Client: The target is acyl-CoA synthetase (AMP-forming)/AMP-acid ligase II from Parvibacter caecicola.

Target sequence: MTYLEEDAQRHPEKCAVEEESRSCSYGELLQLSRCVGSALAAAGARGRAVMVFMEKGIDALAVMMGALQAGAFYVPVDPHIPAERLTLIAGVLEDPIVVVSEETAGLANEAMGGGFC

Starting minibinder: GNSEEIKRFLEKLEEIFEEDLSFDDFLEKVNPAIGDMYEYIFNSPNEKEVVAFIKFSQKLMRRLLKNRKKLSKEELRELKEEFLSELQ

The predicted pose of the binder on its target:
Amino acid sequence: MTYLEEDAQRHPEKCAVEEESRSCSYGELLQLSRCVGSALAAAGARGRAVMVFMEKGIDALAVMMGALQAGAFYVPVDPHIPAERLTLIAGVLEDPIVVVSEETAGLANEAMGGGFC
Amino acid sequence: GNSEEIKRFLEKLEEIFEEDLSFDDFLEKVNPAIGDMYEYIFNSPNEKEVVAFIKFSQKLMRRLLKNRKKLSKEELRELKEEFLSELQ
Repeated sequence: MTYLEEDAQRHPEKCAVEEESRSCSYGELLQLSRCVGSALAAAGARGRAVMVFMEKGIDALAVMMGALQAGAFYVPVDPHIPAERLTLIAGVLEDPIVVVSEETAGLANEAMGGGFC
Repeated sequence: GNSEEIKRFLEKLEEIFEEDLSFDDFLEKVNPAIGDMYEYIFNSPNEKEVVAFIKFSQKLMRRLLKNRKKLSKEELRELKEEFLSELQ
């Protein structure tokens, strides 16, 4: 968190993450994470686990960073695990916020019910 | 379970706790140590290991974030003992 903030302030145009179809500068990643962090804070994330149920990439990183900014901690979950394993994990977490992508929302809903971001 | 990965994780965590770091620098080391373990944990066939690790990491992180300071050595030892007992 602090290291990324310092890097973004000094080198905002420098590429921090590159995906197959897009890239994201340090400044862009920081801004995205701040937007996610504000949304998570508004959702009451402070002191809670934020399950990051999506493919690795820019959006997942922004959610993990945003969770820390909101005073939460993150639990990155590979969306390709069996639904039974996802149900087990969600059952152990105490009052988690679950963040999904368009690709993973259906799997999360089947395993955990509704109420996702 | 007393897998090699769990032993390495606990050793790394103790090393991080022993370092003379600011709280923010400490968190920057703890978060990736826990994060690296999730890839192993989600593929572990041992459900006790999965449950125990998640309970341990959740309690640890909630206490750290609530208090904004490192746990004492005694507090960490108590959490580790609870974690290890749940593996059996």

Consultant: Every structure and binding outcome here comes from computation, not measurement.

Client: What happens with D24->T, N31->I and K55->D in the binder?

Consultant: This variant is predicted to impair binding. In binder helix 2, position 24 has no steady contact either way, and I31 lies against target L68 and Y74 just as N31 does. In helix 3, K55 rests on target V92, which the shorter aspartate hardly reaches. That lost packing may contribute, but the changes are not separated. The starting sequence remains the working design.

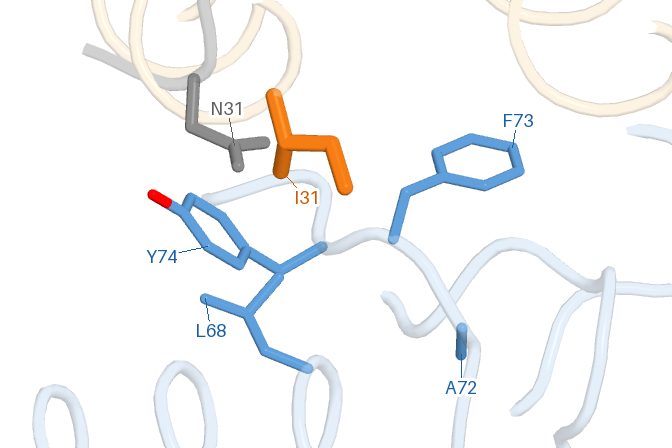
Binder change N31->I near target L68, A72, F73 and Y74, with the old side chain gray, the new one orange and target residues blue. In every panel, a dashed line is a polar contact in that particular model; the discussion ignores those that don't recur across predictions.

Client: How about the charge reversals E39->K and R62->E?

Consultant: Predicted binding is impaired. Binder E39, in helix 2, loses its salt bridge to target K56. R62, in helix 3, gives up both packing on target F73 and a salt bridge to target E94, and its replacement puts a negative charge beside that glutamate. The original charges appear to complement the target.

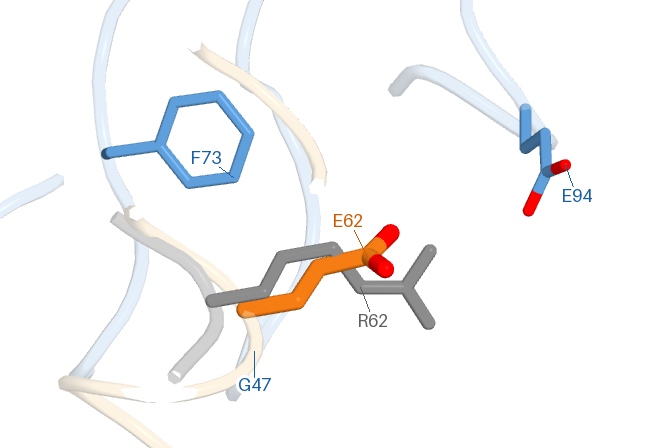
Binder change R62->E with target G47, F73 and E94.

Client: And Y38->W, E39->D and L65->Y?

Consultant: Binding is predicted to stay about the same, so none is kept. W38, in binder helix 2, covers target V75 and P76 as the tyrosine does, and D39 still pairs with target K56. In helix 3, Y65 trades leucine's contacts with target A72 and F73 for G71. Preserving the ring and the negative charge may explain the tolerance.

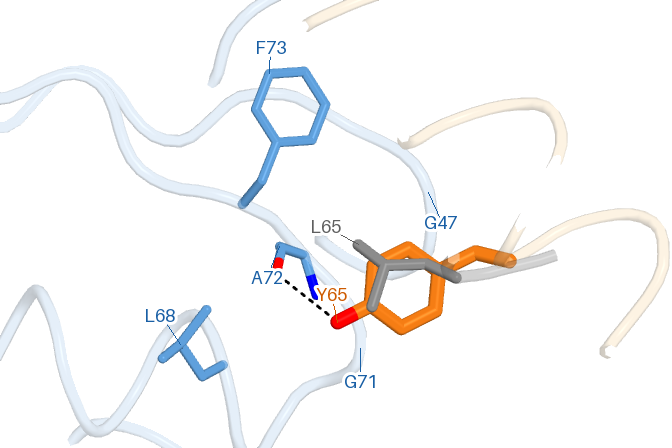
Binder change L65->Y with target G47, L68, G71, A72 and F73.

Client: What do E28->R, R62->A and L65->F do?

Consultant: They are predicted to impair binding. Binder position 28, in helix 2, makes no steady contact before or after, while F65 keeps target A72 and F73 and adds G71. Alanine at 62, however, reaches neither target F73 nor E94, making it the likeliest cause.

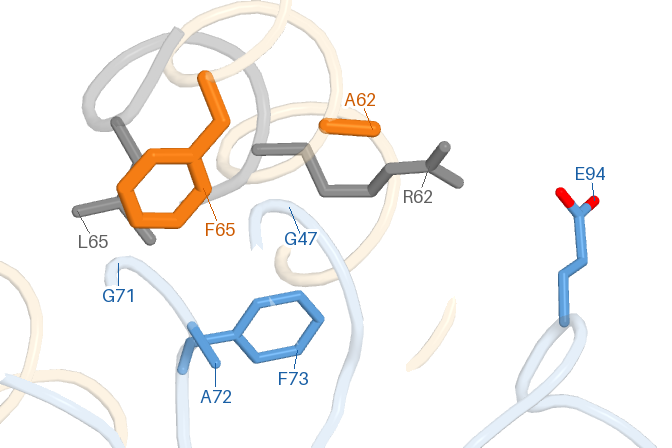
Binder changes L65->F and R62->A with target G47, G71, A72, F73 and E94.

Client: Suppose helix 3 takes Q58->F, M61->F and L65->W.

Consultant: The prediction is a large impairment of binding, with no reliable placement of the binder. All three original residues touch target F73, and Q58 also hydrogen bonds to the backbone of target V92 and E94. Phenylalanine cannot make those bonds, and so many rings may crowd the patch, though there are no trustworthy new contacts to confirm it.

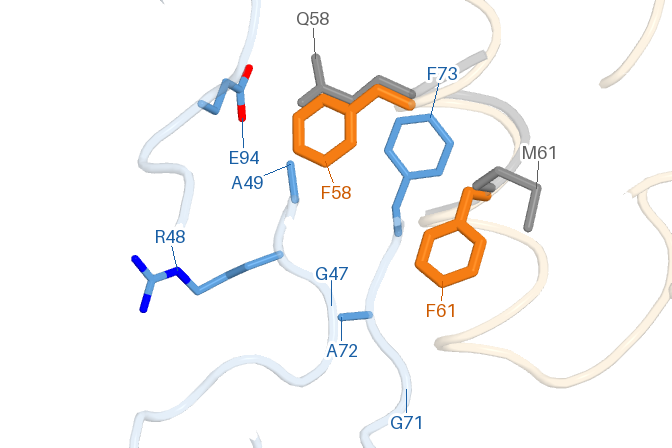
Binder changes Q58->F and M61->F with target G47, R48, A49, G71, A72, F73 and E94.

Client: What about E28->I with E47->D?

Consultant: Predicted binding is essentially unchanged. Binder I28 gains contact with target Y3. In helix 3, D47 keeps the glutamate's packing against target L88 and adds a salt bridge to target R85. The contacts do not explain why these additions bring no gain, and neither change is carried forward from this variant.

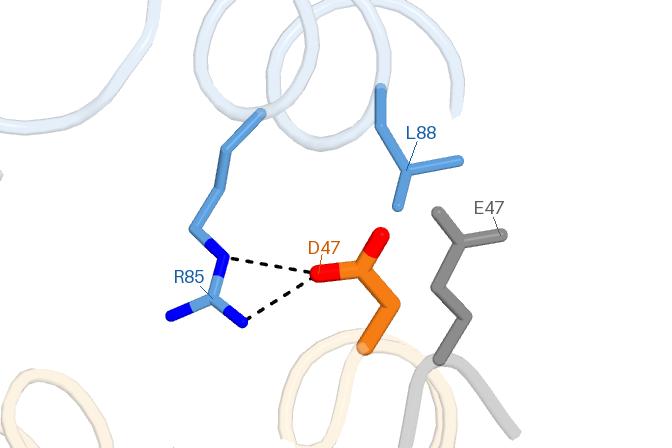
Binder change E47->D with target R85 and L88.

Client: How do Y38->G, I54->W and R62->F fare?

Consultant: They are predicted to impair binding severely, and the binder shifts position. G38 loses target V75 and P76. I54, in helix 3, sits against target I89, V92 and L93, but W54 ends up on P76. F62 leaves target F73 and E94 for I89 and V92, and binder F42 loses much of its packing. Removing one large side chain while adding bulk elsewhere plausibly spoils the fit.

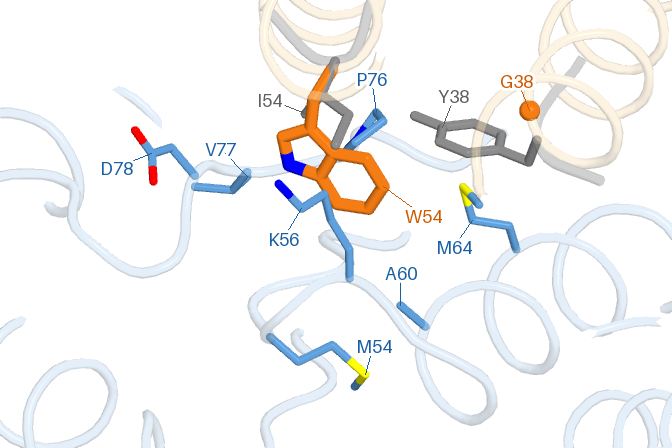
Binder changes I54->W and Y38->G, with the old binder laid onto the new pose, near target M54, K56, A60, M64, P76, V77 and D78.

Client: And N43->S alone?

Consultant: It makes no appreciable difference to predicted binding and is not kept. N43, late in binder helix 2, only grazes target R85, and serine has no steady contact, so little seems to be at stake.

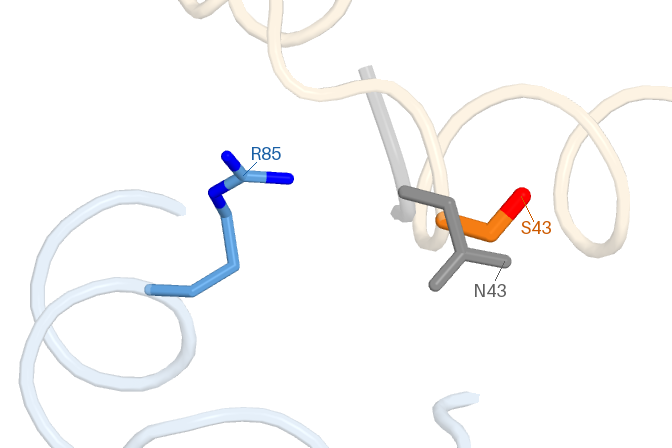
Binder change N43->S with target R85.

Client: What comes of P45->G and I54->L?

Consultant: This pair is predicted to improve binding, and both enter the working design. In the loop between binder helices 2 and 3, P45 only brushes target R85, whereas G45 hydrogen bonds to it through the backbone, as binder S44's bond to R85 disappears. L54 retains target I89, V92 and L93, and binder F42 swaps target P76 for V75. A more flexible loop or a better hydrophobic fit could be responsible.

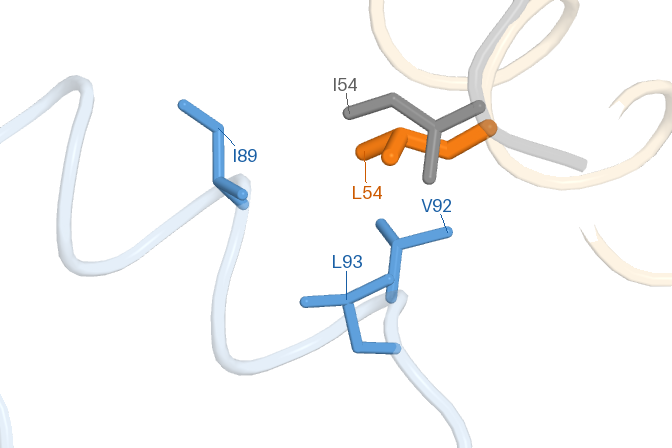
Binder change I54->L with target I89, V92 and L93.

Client: From there, what about E39->M, L54->K and R62->Q?

Consultant: Binding is predicted to be greatly impaired, and no dependable bound arrangement emerges. The changes remove the charges that pair with target K56 and E94, and put a charge where leucine meets target I89, V92 and L93. Burying lysine is generally costly, but any of these could contribute.

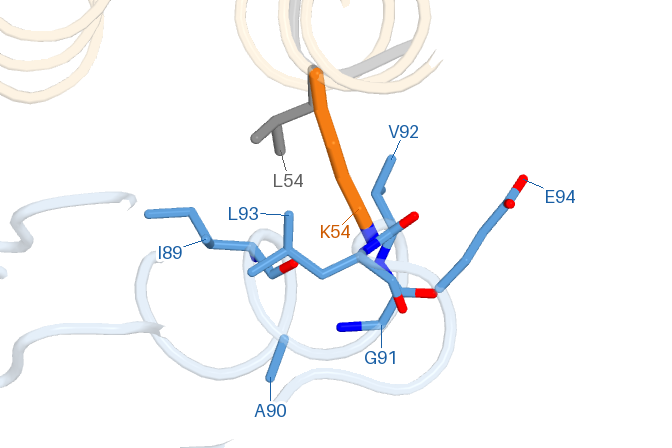
Binder change L54->K, with the variant laid onto the earlier design's pose, near target I89, A90, G91, V92, L93 and E94.

Client: And E47->A with L65->M?

Consultant: Predicted binding holds about level, so the working design stands. Binder A47 scarcely reaches target L88, which the glutamate lies against, and M65 moves from target A72 and F73 to G71. Binder I41 gains a backbone hydrogen bond to target R85, while L54 loses target L93. Those particular contacts of E47 and L65 appear dispensable here.

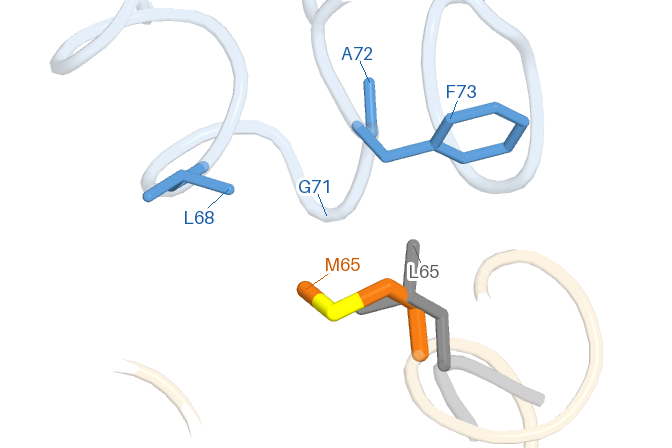
Binder change L65->M with target L68, G71, A72 and F73.

Client: What is the result of N31->Y, Y38->F and L65->H?

Consultant: The variant is predicted to impair binding. Binder Y31 keeps target L68 and Y74, and F38 keeps target V75 and P76. The more polar H65 loses leucine's packing and only skims target G71 and A72. That may matter, although contacts alone cannot clear the other changes.

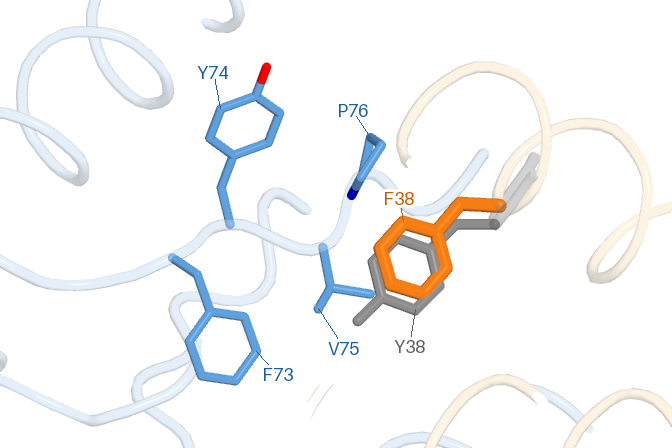
Binder change Y38->F with target F73, Y74, V75 and P76.

Client: How about P32->T, Q58->R and L65->K?

Consultant: Predicted binding is sharply impaired, with the binder's position left uncertain. P32, in helix 2, has only a glancing contact with target Y74. Q58, though, fits against target F73 and L93 while bonding to nearby backbone, and L65 covers target A72 and F73. Long, charged replacements may suit this largely nonpolar surface poorly.

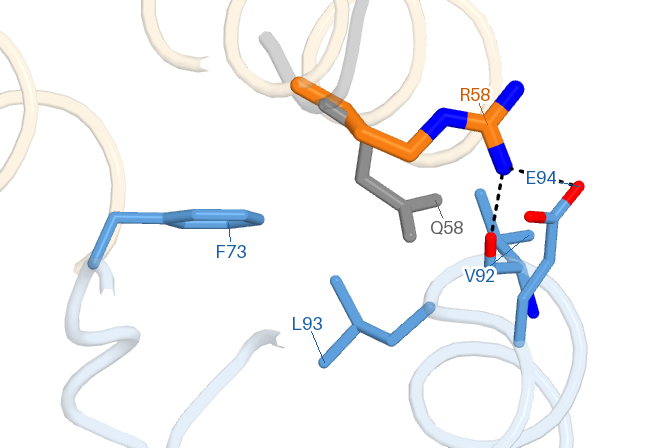
Binder change Q58->R with target F73, V92, L93 and E94.

Client: What does E47->D do by itself?

Consultant: It is predicted to improve binding and joins the working design. Binder D47 keeps the contact with target L88 and adds a salt bridge to target R85, presumably because the shorter side chain positions its charge better. The earlier neutral result included E28->I and lacked G45 and L54, so either difference could have masked the benefit.

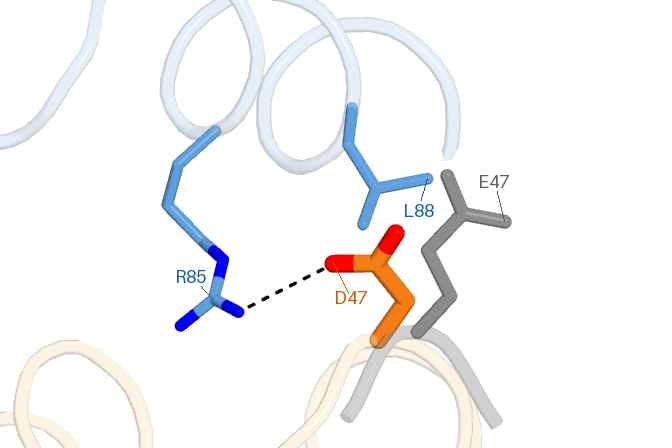
Binder change E47->D with target R85 and L88.

Client: And Y38->F, G45->T and V50->A?

Consultant: These are predicted to impair binding heavily. Binder F38 still covers target V75 and P76, but T45 loses glycine's backbone bond to target R85. In helix 3, V50 rests against target R85 and L88, whereas alanine hardly touches R85. Binder I41 and S44 gain backbone bonds to R85 without rescuing the variant, suggesting that the exact fit around this arginine matters.

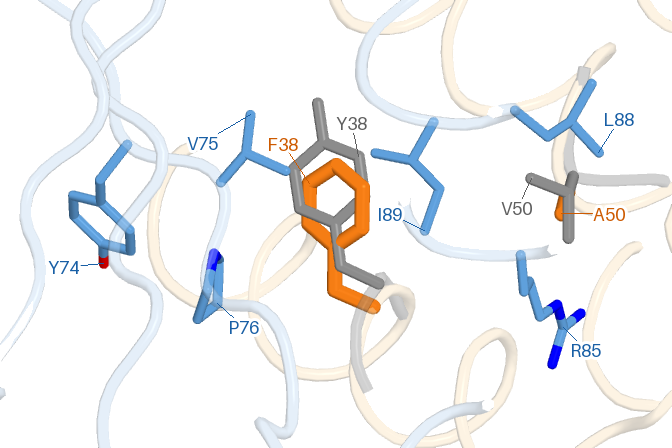
Binder changes Y38->F and V50->A with target Y74, V75, P76, R85, L88 and I89.

Client: What about R62->K and S85->K in the binder?

Consultant: Little changes in predicted binding, and neither is adopted. Binder position 85, in helix 4, has no steady target contact either way. K62 only grazes target G47, R48, F73 and E94, losing arginine's salt bridge and backbone hydrogen bond to E94. Retaining a positive charge near E94 may therefore matter more than the bridge itself.

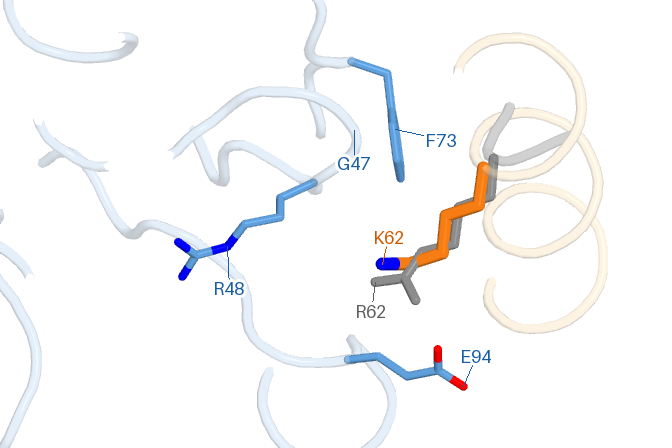
Binder change R62->K with target G47, R48, F73 and E94.

Client: How do D20->P, Y38->M and E81->K turn out?

Consultant: Binding is predicted to be about unchanged, leaving the working design as it is. Binder positions 20, in a loop, and 81, in helix 4, make no steady target contact before or after. M38 covers target V75 and P76 like the tyrosine, suggesting that this site does not require a ring.

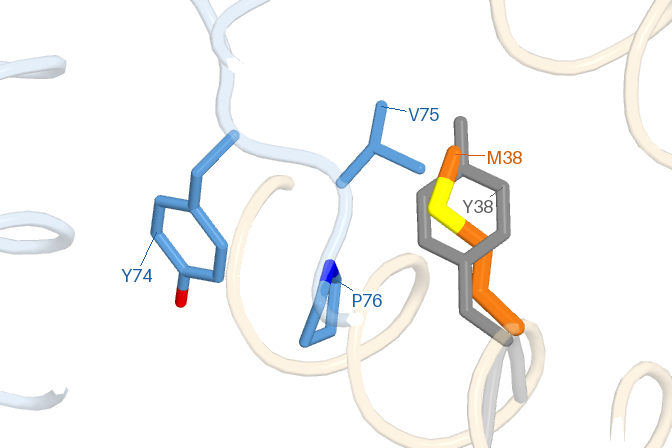
Binder change Y38->M with target Y74, V75 and P76.

Client: And P32->A, Y38->M and E78->K?

Consultant: The combination is predicted to improve binding, and all three are carried forward. Binder P32 only brushes target Y74, but A32 makes a backbone hydrogen bond to it. Binder N31 gains a bond to Y74's backbone, and L27 and E28 now meet target L68. M38 keeps target V75 but not P76, and position 78, in helix 4, still has no steady contact. Since Y38->M also appears in a neutral variant, removing proline from helix 2 is the likeliest explanation, though it is not isolated.

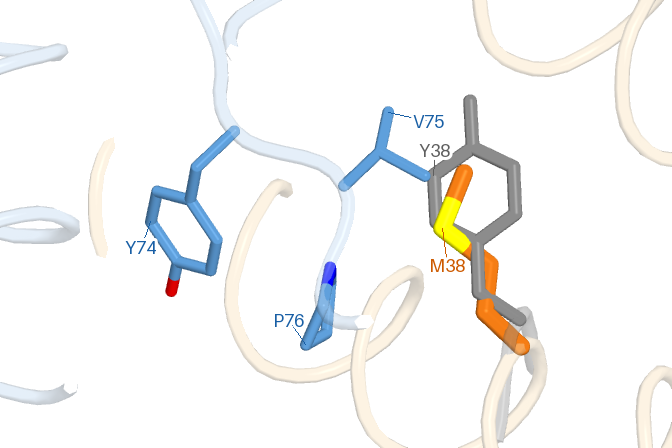
Binder change Y38->M with target Y74, V75 and P76.

Client: What happens with N31->A?

Consultant: It is predicted to impair binding, so N31 stays. Alanine still touches target L68 and Y74 and bonds to Y74 through its own backbone, but asparagine's bond to the target backbone is gone. Binder L27 and E28 also lose target L68, and L54 loses target L93. The asparagine seems to help seat helix 2.

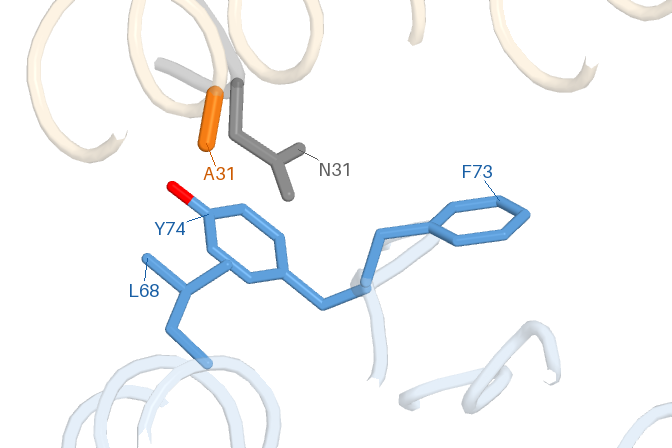
Binder change N31->A with target L68, F73 and Y74.

Client: Which design is best overall, and what does this target want?

Consultant: The best carries P32->A, Y38->M, P45->G, E47->D, I54->L and E78->K. It is predicted to bind far better than the start, with a confidently modelled interface.

Final sequence: GNSEEIKRFLEKLEEIFEEDLSFDDFLEKVNAAIGDMMEYIFNSGNDKEVVAFLKFSQKLMRRLLKNRKKLSKEELRKLKEEFLSELQ

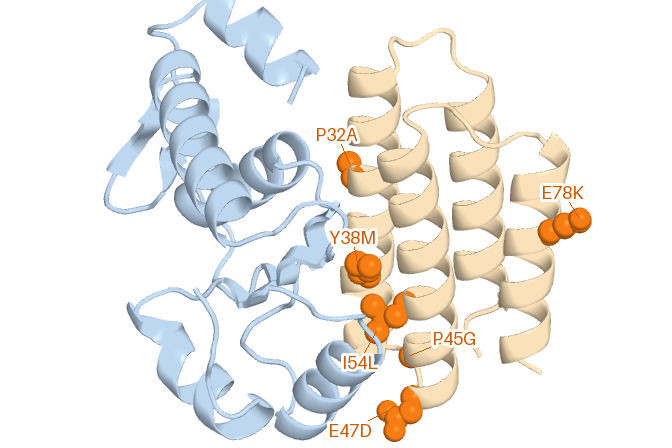
The whole final complex, with the target pale blue, the binder pale orange and side chains that differ from the start as orange spheres.

Consultant: The predictions favor a hydrophobic center on binder helices 2 and 3. F42 and a sizeable, mostly nonpolar residue at 38 cover the region around target V75, while V50, V51 and L54 meet target L88, I89, V92 and L93. M61 and L65 lie against target F73, with some latitude at 65.

Around that center, they favor binder N31 and Q58 bonding to target backbone, alanine at 32 beside target Y74, and G45 and D47 engaging target R85. They also favor an acid at 39 facing target K56 and a positive charge at 62 facing target E94. Of these choices, only D47 and N31 are supported by single changes; the rest are inferred from contacts and combinations.

The predictions argue against reversing those charges, putting lysine or tryptophan at 54, replacing Q58 with a bulky residue, stripping side chains from 38 or 50, and losing the asparagine at 31.